Edits to a nanobody against a Luteibacter DUF306 protein

The starting design is a nanobody modelled against a DUF306 domain-containing protein from an unclassified Luteibacter, with its CDR3 loop making most of the contact. Structures and effects on binding are all computed, and none is measured in an experiment.

Target sequence, possibly a single domain: MPPRLPGRSAGIEPWMVGYWKVSKNEDPLPPDTFGIEADGTYIMQGINCRMEVRGRAHVFDEEIFTRLILPGKGPIGFILKPDGQGNLTFTSTRTQRNAIYSKLPENPCPNGAIA

Starting nanobody: DVQLVESGGGLVQAGGSLRVSCAASGRTVSDLIVGWFRQAPGKEREFVAAIRASDGSTYYADSVKGRFTISRDSAKNTVYLQMNSLKPEDTAVYYCAADEMLIPGEYDDEDFYGYWGQGTQVTVSS

A model of the two together, with the target as the first chain:
Amino acid sequence: MPPRLPGRSAGIEPWMVGYWKVSKNEDPLPPDTFGIEADGTYIMQGINCRMEVRGRAHVFDEEIFTRLILPGKGPIGFILKPDGQGNLTFTSTRTQRNAIYSKLPENPCPNGAIA
Amino acid sequence: DVQLVESGGGLVQAGGSLRVSCAASGRTVSDLIVGWFRQAPGKEREFVAAIRASDGSTYYADSVKGRFTISRDSAKNTVYLQMNSLKPEDTAVYYCAADEMLIPGEYDDEDFYGYWGQGTQVTVSS
């Protein structure tokens, strides 16, 4: 099996795996939580676990690129930048406001979306 | 399914006050982001205010800050928009909207709300 080149695979590192919640943010409303799995699955979790949307995440140039299709609304993506302190930073391209996500100790929606 | 029904619209004099209501069914409002949008004749629909009802956090368009207040009553499964110091420019059909997801940076974008009410007319006379 040939070795993978750095930055050309999913590239998810162990510290990235887990669930993330905004800990500091310029947006007036706190956004929902998300998860990243080792296989590059990206999981956006809705309010009180009432919705879950799955997509993909991959690392390029040390940044995490996400991609998912929102039912009825179409495709969306985010870029999450490590801050060097174990956090992930998001900046909205539309509003230029920032959010810092910190890792949660566990999945806040362990049984998936609640009907 | 989530259903939203607005009420409380009407005719009011400039400087007056009016409260519009959004009654939800099919889901508790605490599980939703709920927003108000409005559309004046000949204009595009625009964001007014939103509330994340689970924790009560709110956001307002600049044009209504200090005059409008969004709130919720979980017992009645209803979100309110209290409109004070009304101006003729506030004349519009007011729509309630909701969704199960609060997308970063998109809470004021109508494309990210999956449930919509029918609208209620608010007319502010000079």
């Amino acid at each position: 099996m040939p070795p993978r080149l750095p930055g050309r695979s999913a590239g998810i590192e162990p510290w990235m795996v887990g669930y993330w919640k905004v800990s500091k943010n310029e947006d007036p409303l706190p956004p929902d939580t998300f998860g990243i799995e080792a296989d590059g699955t990206y999981i956006m979790q809705g309010i009180n676990c009432r919705m879950e949307v799955r997509g993909r995440a991959h690392v390029f140039d040390e940044e995490i690129f996400t991609r998912l299709i929102l039912p009825g609304k179409g495709p969306i993506g985010f870029i999450l930048k490590p801050d060097g302190q174990g956090n992930l930073t998001f900046t909205s391209t539309r509003t230029q406001r920032n959010a810092i996500y910190s890792k949660l100790p566990e999945n806040p929606c362990p049984n998936g979306a609640i009907a | 399914d989530v259903q939203l029904v607005e009420s409380g619209g009407g005719l009011v004099q400039a400087g007056g006050s009016l409260r519009v209501s959004c009654a939800a069914s099919g889901r508790t409002v605490s599980d939703l982001i709920v927003g108000w949008f409005r559309q004046a004749p000949g204009k595009e629909r625009e964001f007014v205010a939103a509330i994340r009802a689970s924790d009560g956090s709110t956001y307002y368009a600049d044009s209504v800050k200090g005059r409008f207040t969004i709130s919720r009553d979980s017992a009645k499964n209803t979100v309110y928009l209290q409109m004070n110091s009304l101006k003729p420019e506030d004349t519009a059909v007011y729509y309630c909207a909701a969704d199960e997801m609060l997308i970063p940076g998109e809470y004021d974008d109508e494309d990210f709300y999956g449930y919509w009410g029918q609208g209620t007319q608010v007319t502010v006379s000079s």

Numbering runs sequentially along each chain rather than following an antibody scheme. Edited residues belong to the nanobody, and the partners they touch belong to the target.

In CDR3, Met101, Ile103 and Pro104 cover a largely hydrophobic target surface that includes Met44, Val53, Phe78 and Phe90. Nanobody Asp99 pairs with target Lys73, and nanobody Glu106 and Asp108 with target Arg94. From CDR1, Asp31 reaches target Asn48 and Arg50, while CDR2 rests on the target loop from Pro28 to Asp32. This design is the first running best.

Variant 1. G114P replaces a CDR3 glycine that only grazes target Lys73. The result is a far poorer predicted binder, with no reliable pose. So little contact is at stake that the cause may lie in the backbone, where proline forbids many conformations open to glycine.

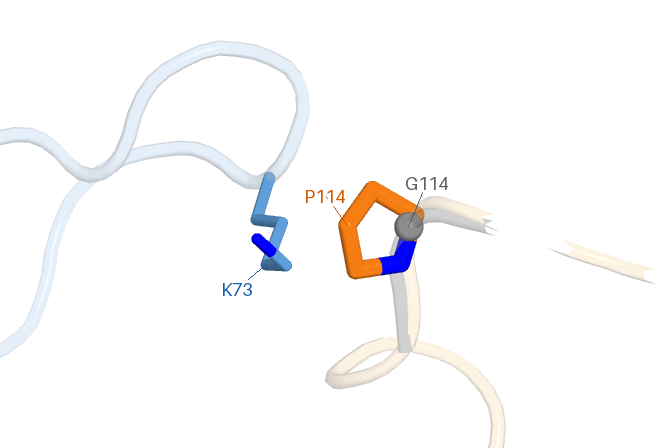
G114P laid onto the earlier design's pose near target Lys73, with the old side chain gray, the new one orange and target residues blue. Only one of the repeated predictions is pictured each time, with dashes for its possible hydrogen bonds; the text goes by what most predictions agree on, which may be fewer bonds.

Variant 2. I33T changes a CDR1 residue lying against target Ile47. Y107E changes a CDR3 tyrosine that covers target Asp27, Pro28 and Leu29 and hydrogen-bonds to Asp27 and Arg97. Together they give a much poorer predicted binder that cannot be placed with confidence. Lost hydrophobic contact or a new negative charge near Asp27 could each be responsible.

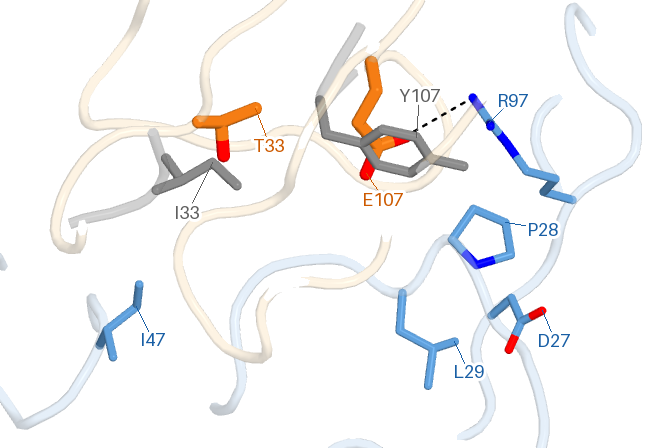
Y107E and I33T with target Asp27, Pro28, Leu29, Ile47 and Arg97.

Variant 3. Y107S changes the same tyrosine beside target Asp27 and Leu29, and D109G replaces a CDR3 aspartate with no lasting contact. This is a better predicted binder and becomes the running best. Ser107 keeps a hydrogen bond to Asp27 and contact with Leu29, while Gly109 brushes Arg94. Nanobody Glu106 gains a hydrogen bond to target Ser92, and Asp108 a salt bridge to target Arg97. The smaller residues may let the loop settle differently, though their contributions cannot be separated.

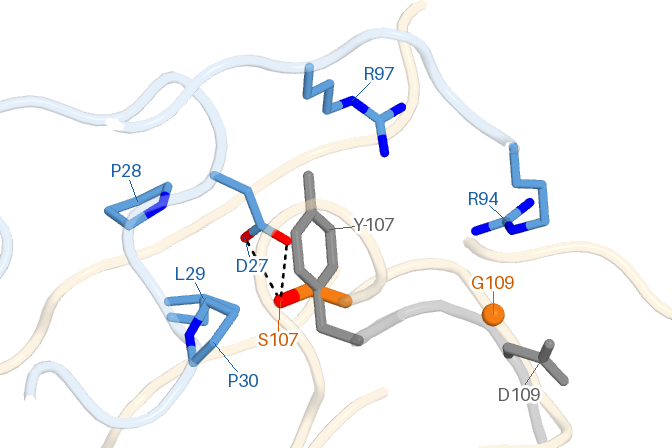
Y107S and D109G with target Asp27, Pro28, Leu29, Arg94 and Arg97.

Variant 4. P104A and G105K alter adjacent CDR3 residues. In the running best, the proline touches target Tyr101, and the glycine backbone hydrogen-bonds to Asp27, Thr95 and Arg97. The variant is a far poorer predicted binder and has no dependable pose. A proline-glycine pair favors tight turns, so the edits may disturb the loop's shape.

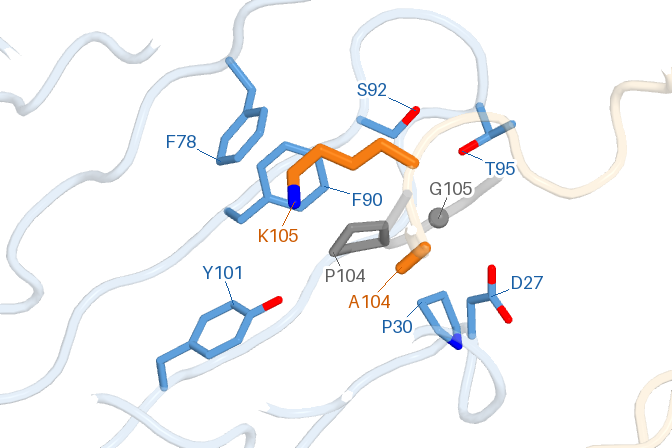
G105K and P104A laid onto the earlier design's pose, with target Asp27, Phe78, Phe90, Thr95 and Tyr101.

Variant 5. F112E replaces a CDR3 ring resting on target Leu70 and Ile76. This edit alone yields a better predicted binder, the new running best. Glu112 lies against target Lys73 and makes a backbone hydrogen bond to it, and nanobody Met101 and Ile103 also gain contact with that lysine. Closer engagement of Lys73 probably offsets the lost ring, although no salt bridge from Glu112 appears.

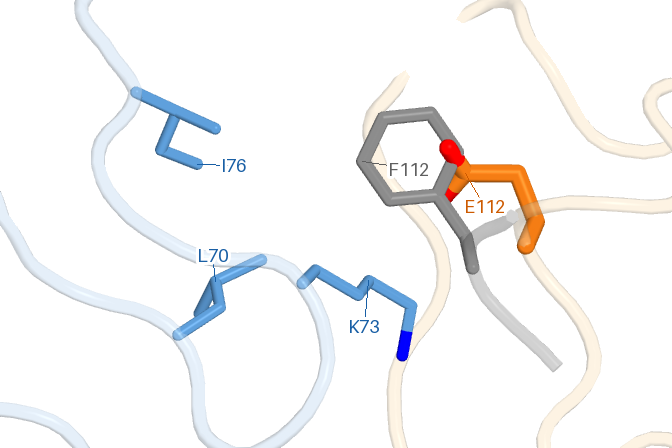
F112E with target Leu70, Lys73 and Ile76.

Variant 6. S54T alters a CDR2 serine at the fringe of target Ile47 and Asn48. P104D replaces the proline, which now lies against target Pro30, Met44, Phe78 and Phe90. A much poorer predicted binder results, and its pose is uncertain. Burying a charge among hydrophobic side chains is the likelier cause, but S54T is not tested alone.

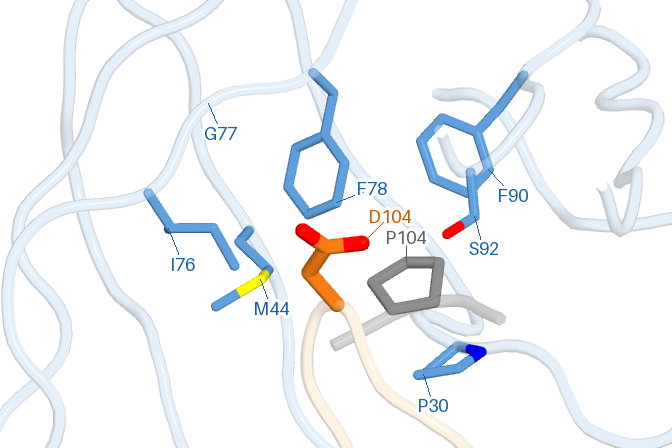
P104D with target Pro30, Met44, Phe78 and Phe90.

Variant 7. M101F, I103V, E106D and E112Y all fall in CDR3. Met101 touches target Pro31, Met44, Met51, Val53 and Lys73, and Ile103 touches Leu70, Lys73, Ile76 and Phe78. Glu106 bonds to Asp27, Ser92 and Arg94, while Glu112 sits against Lys73. The combination is a better predicted binder, and all four edits enter the running best. Phe101 spreads over target Asp32, Met44 to Gly46 and Met51 to Val53. Val103 retains only Phe78, Asp106 keeps the glutamate's polar partners, and Tyr112 moves to Ile76. The broad contact of Phe101 is a plausible gain, but no edit is isolated.

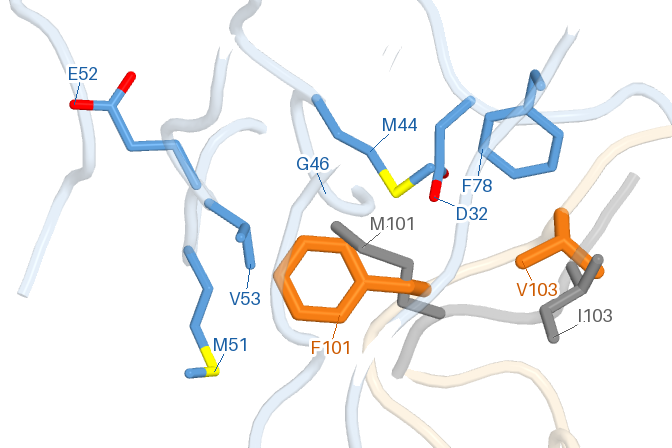
M101F and I103V with target Asp32, Met44, Met51, Val53 and Phe78.

Variant 8. D31E, S54N, Y59L and S107A span all three CDRs. Asp31 bonds to target Asn48 and Arg50, and Ser54 grazes Ile47 and Asn48. Tyr59 covers Pro28, Leu29 and Arg97, while Ser107 hydrogen-bonds to Asp27 and touches Leu29. The variant is a far poorer predicted binder. Glu31 loses Asn48, Leu59 loses Arg97, and Ala107 loses Asp27. Backbone bonds from nanobody Glu100 and Gly105 also disappear. These losses together seem to outweigh a new hydrogen bond from Asn54 to target Asn48.

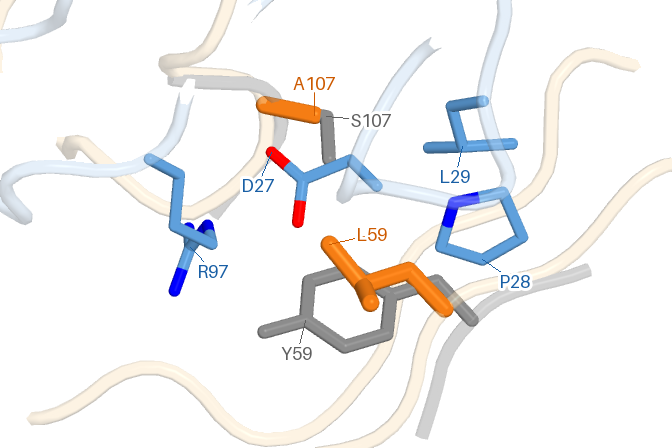
Y59L and S107A with target Asp27, Pro28, Leu29 and Arg97.

Variant 9. D99Y and D111S replace CDR3 aspartates, the first salt-bridged to target Lys73 and the second only just reaching it. This makes a much poorer predicted binder. Tyr99 finds no stable partner, and nanobody Glu100 loses its backbone bond to target Ile47. Ser111 gains a backbone hydrogen bond to Lys73, which apparently cannot compensate for the missing charge pair.

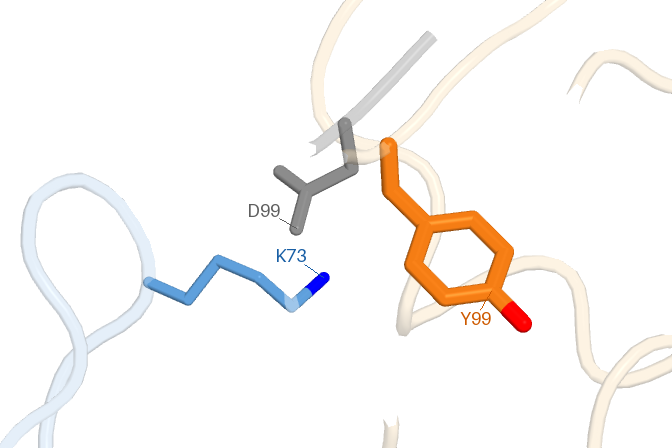
D99Y with target Lys73.

Variant 10. P104F replaces the proline lying on target Pro31, Phe78 and Phe90, and G105I the glycine whose backbone bonds to Thr95 and Arg97. The pair produces a far poorer predicted binder. Phe104 touches target Ile76, Phe78 and Phe90, and Ile105 reaches Asn25, Phe90 and Arg97 to Ala99. However, the glycine's hydrogen bonds are gone, and nanobody Val103 leaves Phe78. Added hydrophobic contact seems a poor exchange for the turn's original fit.

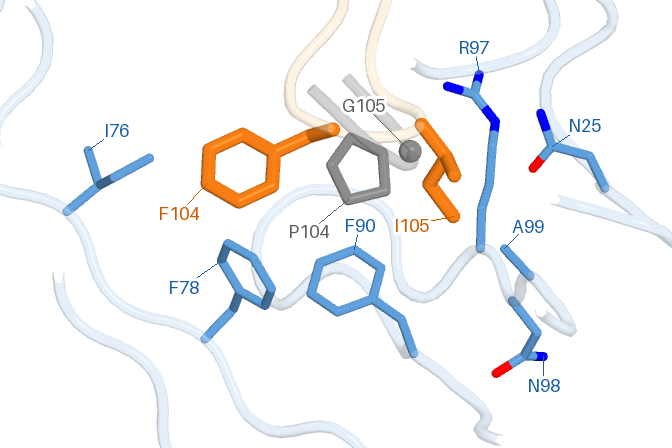
G105I and P104F with target Asn25, Ile76, Phe78, Phe90 and Arg97.

Variant 11. F101I changes the ring spread over the target surface around Met44 and Met51, and Y112L the ring on Ile76. The outcome is a much poorer predicted binder. Ile101 keeps Met44, Met51 and Val53 but gives up Asp32, Gln45, Gly46 and Glu52. Leu112 trades Ile76 for a backbone bond to Lys73. Reduced coverage at position 101 is a likely cause, though the leucine may contribute.

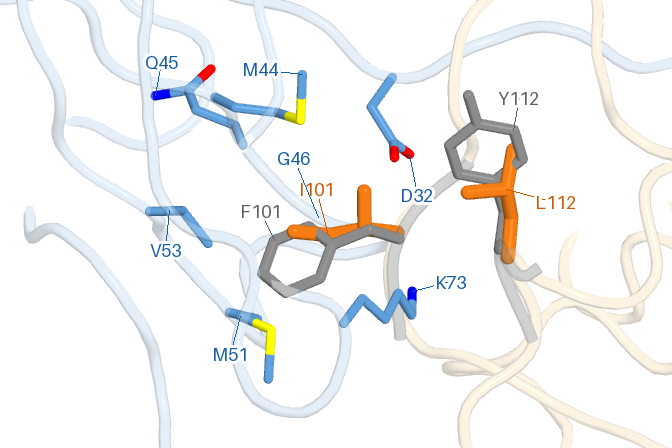
F101I and Y112L with target Asp32, Met44, Gln45, Gly46, Met51, Val53 and Lys73.

Variant 12. Y59D replaces the CDR2 tyrosine that rests on target Pro28, Leu29 and Arg97 and hydrogen-bonds to the arginine. It gives a poorer predicted binder. Asp59 keeps Pro28 and forms a salt bridge with Arg97, but leaves Leu29 and sits near the like charge of Asp27. Repulsion and lost packing probably cost more than the bridge supplies.

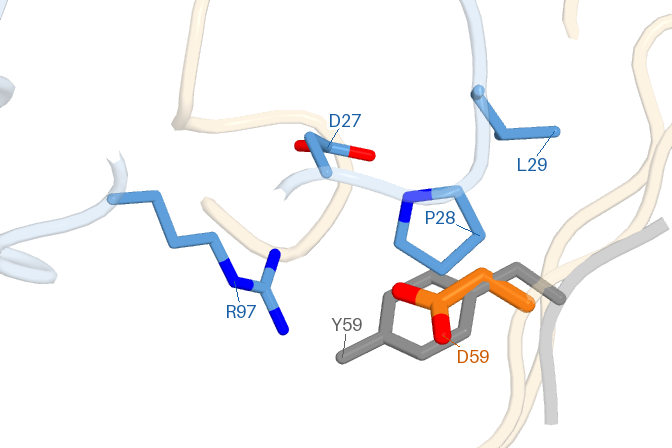
Y59D with target Asp27, Pro28, Leu29 and Arg97.

Variant 13. P104Y changes only the proline on target Pro31, Phe78 and Phe90. The variant is a poorer predicted binder. Tyr104 keeps the phenylalanines but loses Pro31, and nanobody Gly105 loses its bond to target Thr95. This suggests that proline helps shape the turn as well as filling a hydrophobic site.

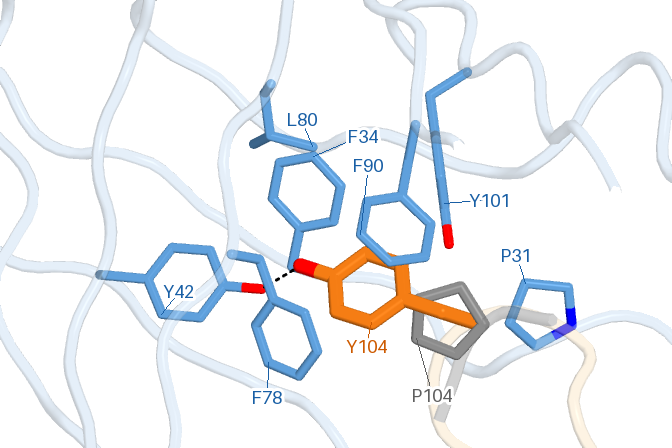
P104Y with target Pro31, Phe78, Phe90 and Tyr101.

Variant 14. Y59F removes the hydroxyl from the ring on target Pro28, Leu29 and Arg97. L102V shortens a CDR3 residue that touches Leu29 and Pro31 and bonds through its backbone to Asp32. A better predicted binder emerges and takes over as the running best. Phe59 keeps the ring contacts without the hydrogen bond to Arg97. Val102 holds Pro31 and Asp32 and exchanges Leu29 for Ile47, while nanobody Ile33 picks up Leu29. Snugger packing may explain the gain, which belongs to the pair.

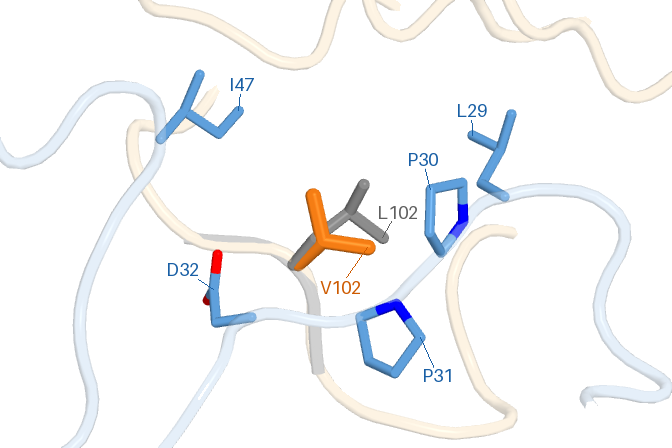
L102V with target Leu29, Pro30, Pro31, Asp32 and Ile47.

Variant 15. R52A trims a CDR2 arginine lying on target Pro30 and Ile47, and F59W enlarges the ring on Pro28, Leu29 and Arg97. The design becomes a far poorer predicted binder. Ala52 retains only Pro30 and Trp59 only Pro28, and nanobody Ile33 loses target Leu29. The alanine may be too short and the tryptophan too bulky for this surface.

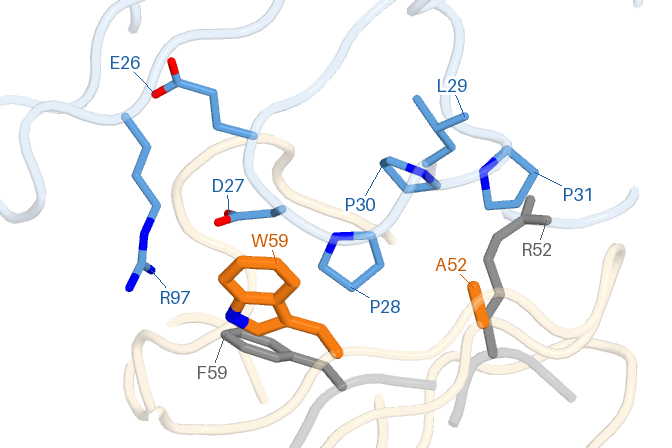
F59W and R52A with target Pro28, Leu29, Pro30 and Arg97.

Variant 16. I33T, this time alone, replaces the CDR1 isoleucine now resting on target Leu29. It makes a much poorer predicted binder. Thr33 scarcely reaches Leu29 or Ile47, and nanobody Val102 also loses Ile47. A smaller, more polar side chain probably loosens this hydrophobic cluster, which may also have happened in variant 2.

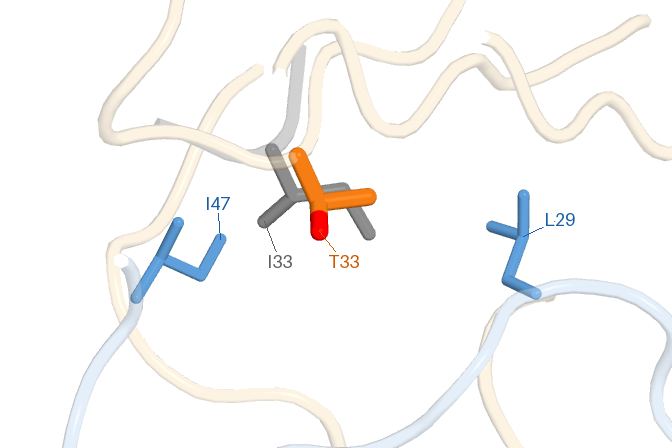
I33T with target Leu29 and Ile47.

Variant 17. R52W replaces the arginine on target Pro30 and Ile47. V102R replaces the valine that touches Pro31 and Ile47 and bonds through its backbone to Asp32. This is a far poorer predicted binder. Trp52 keeps the arginine's partners and adds Pro31. Arg102 forms salt bridges with target Asp27 and Asp32, but the backbone bonds to Asp32 vanish and nanobody Pro104 leaves target Pro31. The new charge pairs may come at the cost of displacing CDR3.

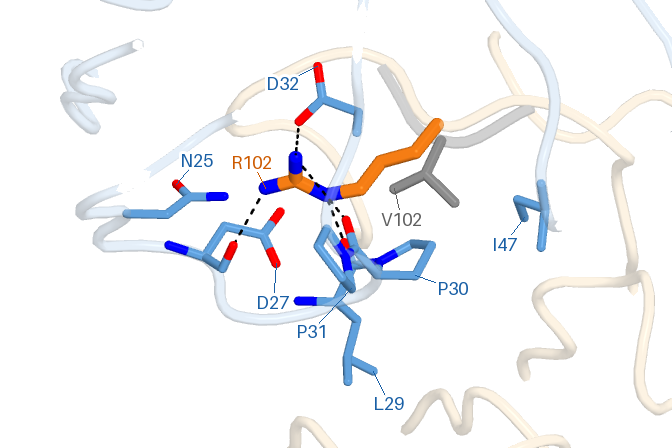
V102R with target Asp27, Leu29, Pro30, Pro31, Asp32 and Ile47.

Variant 18. F59Y restores the hydroxyl on the ring over target Pro28, Leu29 and Arg97, and Y112E replaces the ring on Ile76. Together they make a much poorer predicted binder. Tyr59 regains its hydrogen bond to Arg97, and Glu112 trades Ile76 for a backbone bond to Lys73. Nanobody Glu100 loses its bond to target Ile47, and Phe101 leaves target Asp32. Both restored residues served in earlier running bests, so the contacts do not readily explain so large a drop. Glutamate's benefit in variant 5 may depend on neighbors that have since changed.

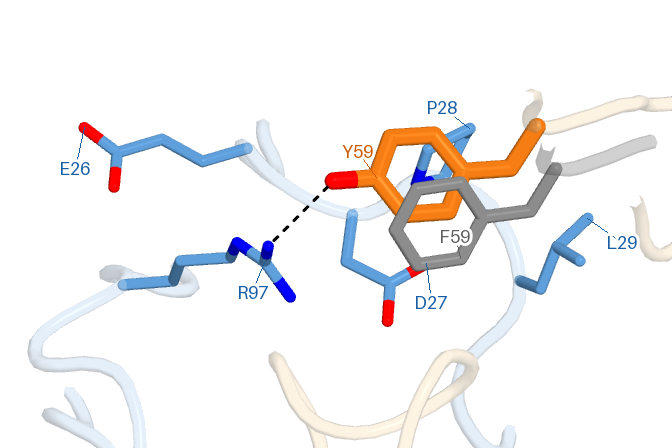
F59Y with target Asp27, Pro28, Leu29 and Arg97.

The best design overall is variant 14, a far better predicted binder than the start, with a confidently modelled interface. It carries Y59F, M101F, L102V, I103V, E106D, Y107S, D109G and F112Y.

Final nanobody: DVQLVESGGGLVQAGGSLRVSCAASGRTVSDLIVGWFRQAPGKEREFVAAIRASDGSTFYADSVKGRFTISRDSAKNTVYLQMNSLKPEDTAVYYCAADEFVVPGDSDGEDYYGYWGQGTQVTVSS

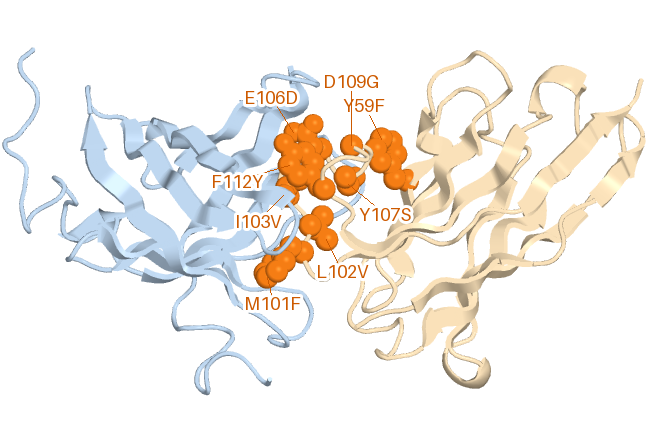
The final complex, with the target pale blue, the nanobody pale orange and side chains that differ from the start as orange spheres.

For this target, the predictions favor a CDR3 that combines hydrophobic coverage with backbone hydrogen bonds. The preferred core has an aromatic ring at 101 over target Met44, Met51 and Val53, compact valines at 102 and 103, and Pro104 and Gly105 turning beside target Phe78 and Phe90. Its backbone bonds to target Asp32, Ile47, Thr95 and Arg97 appear worth preserving.

Around that core, the favored design places acidic residues at 99, 106 and 108 against target Lys73, Arg94 and Arg97, and a small hydroxyl at 107 beside target Asp27. Nanobody Asp31 holds target Asn48 and Arg50. Ile33, Arg52 and Phe59 cover the target's Pro28 to Pro30 stretch and Ile47. Tyrosine at 112 suits the final loop, although that preference seems to depend on context.

Single edits argue against threonine at 33, aspartate at 59, tyrosine at 104 and proline at 114. Most other preferences rest on combined edits and are less certain. The predictions generally disfavor adding bulk or salt bridges at the expense of existing packing and backbone bonds.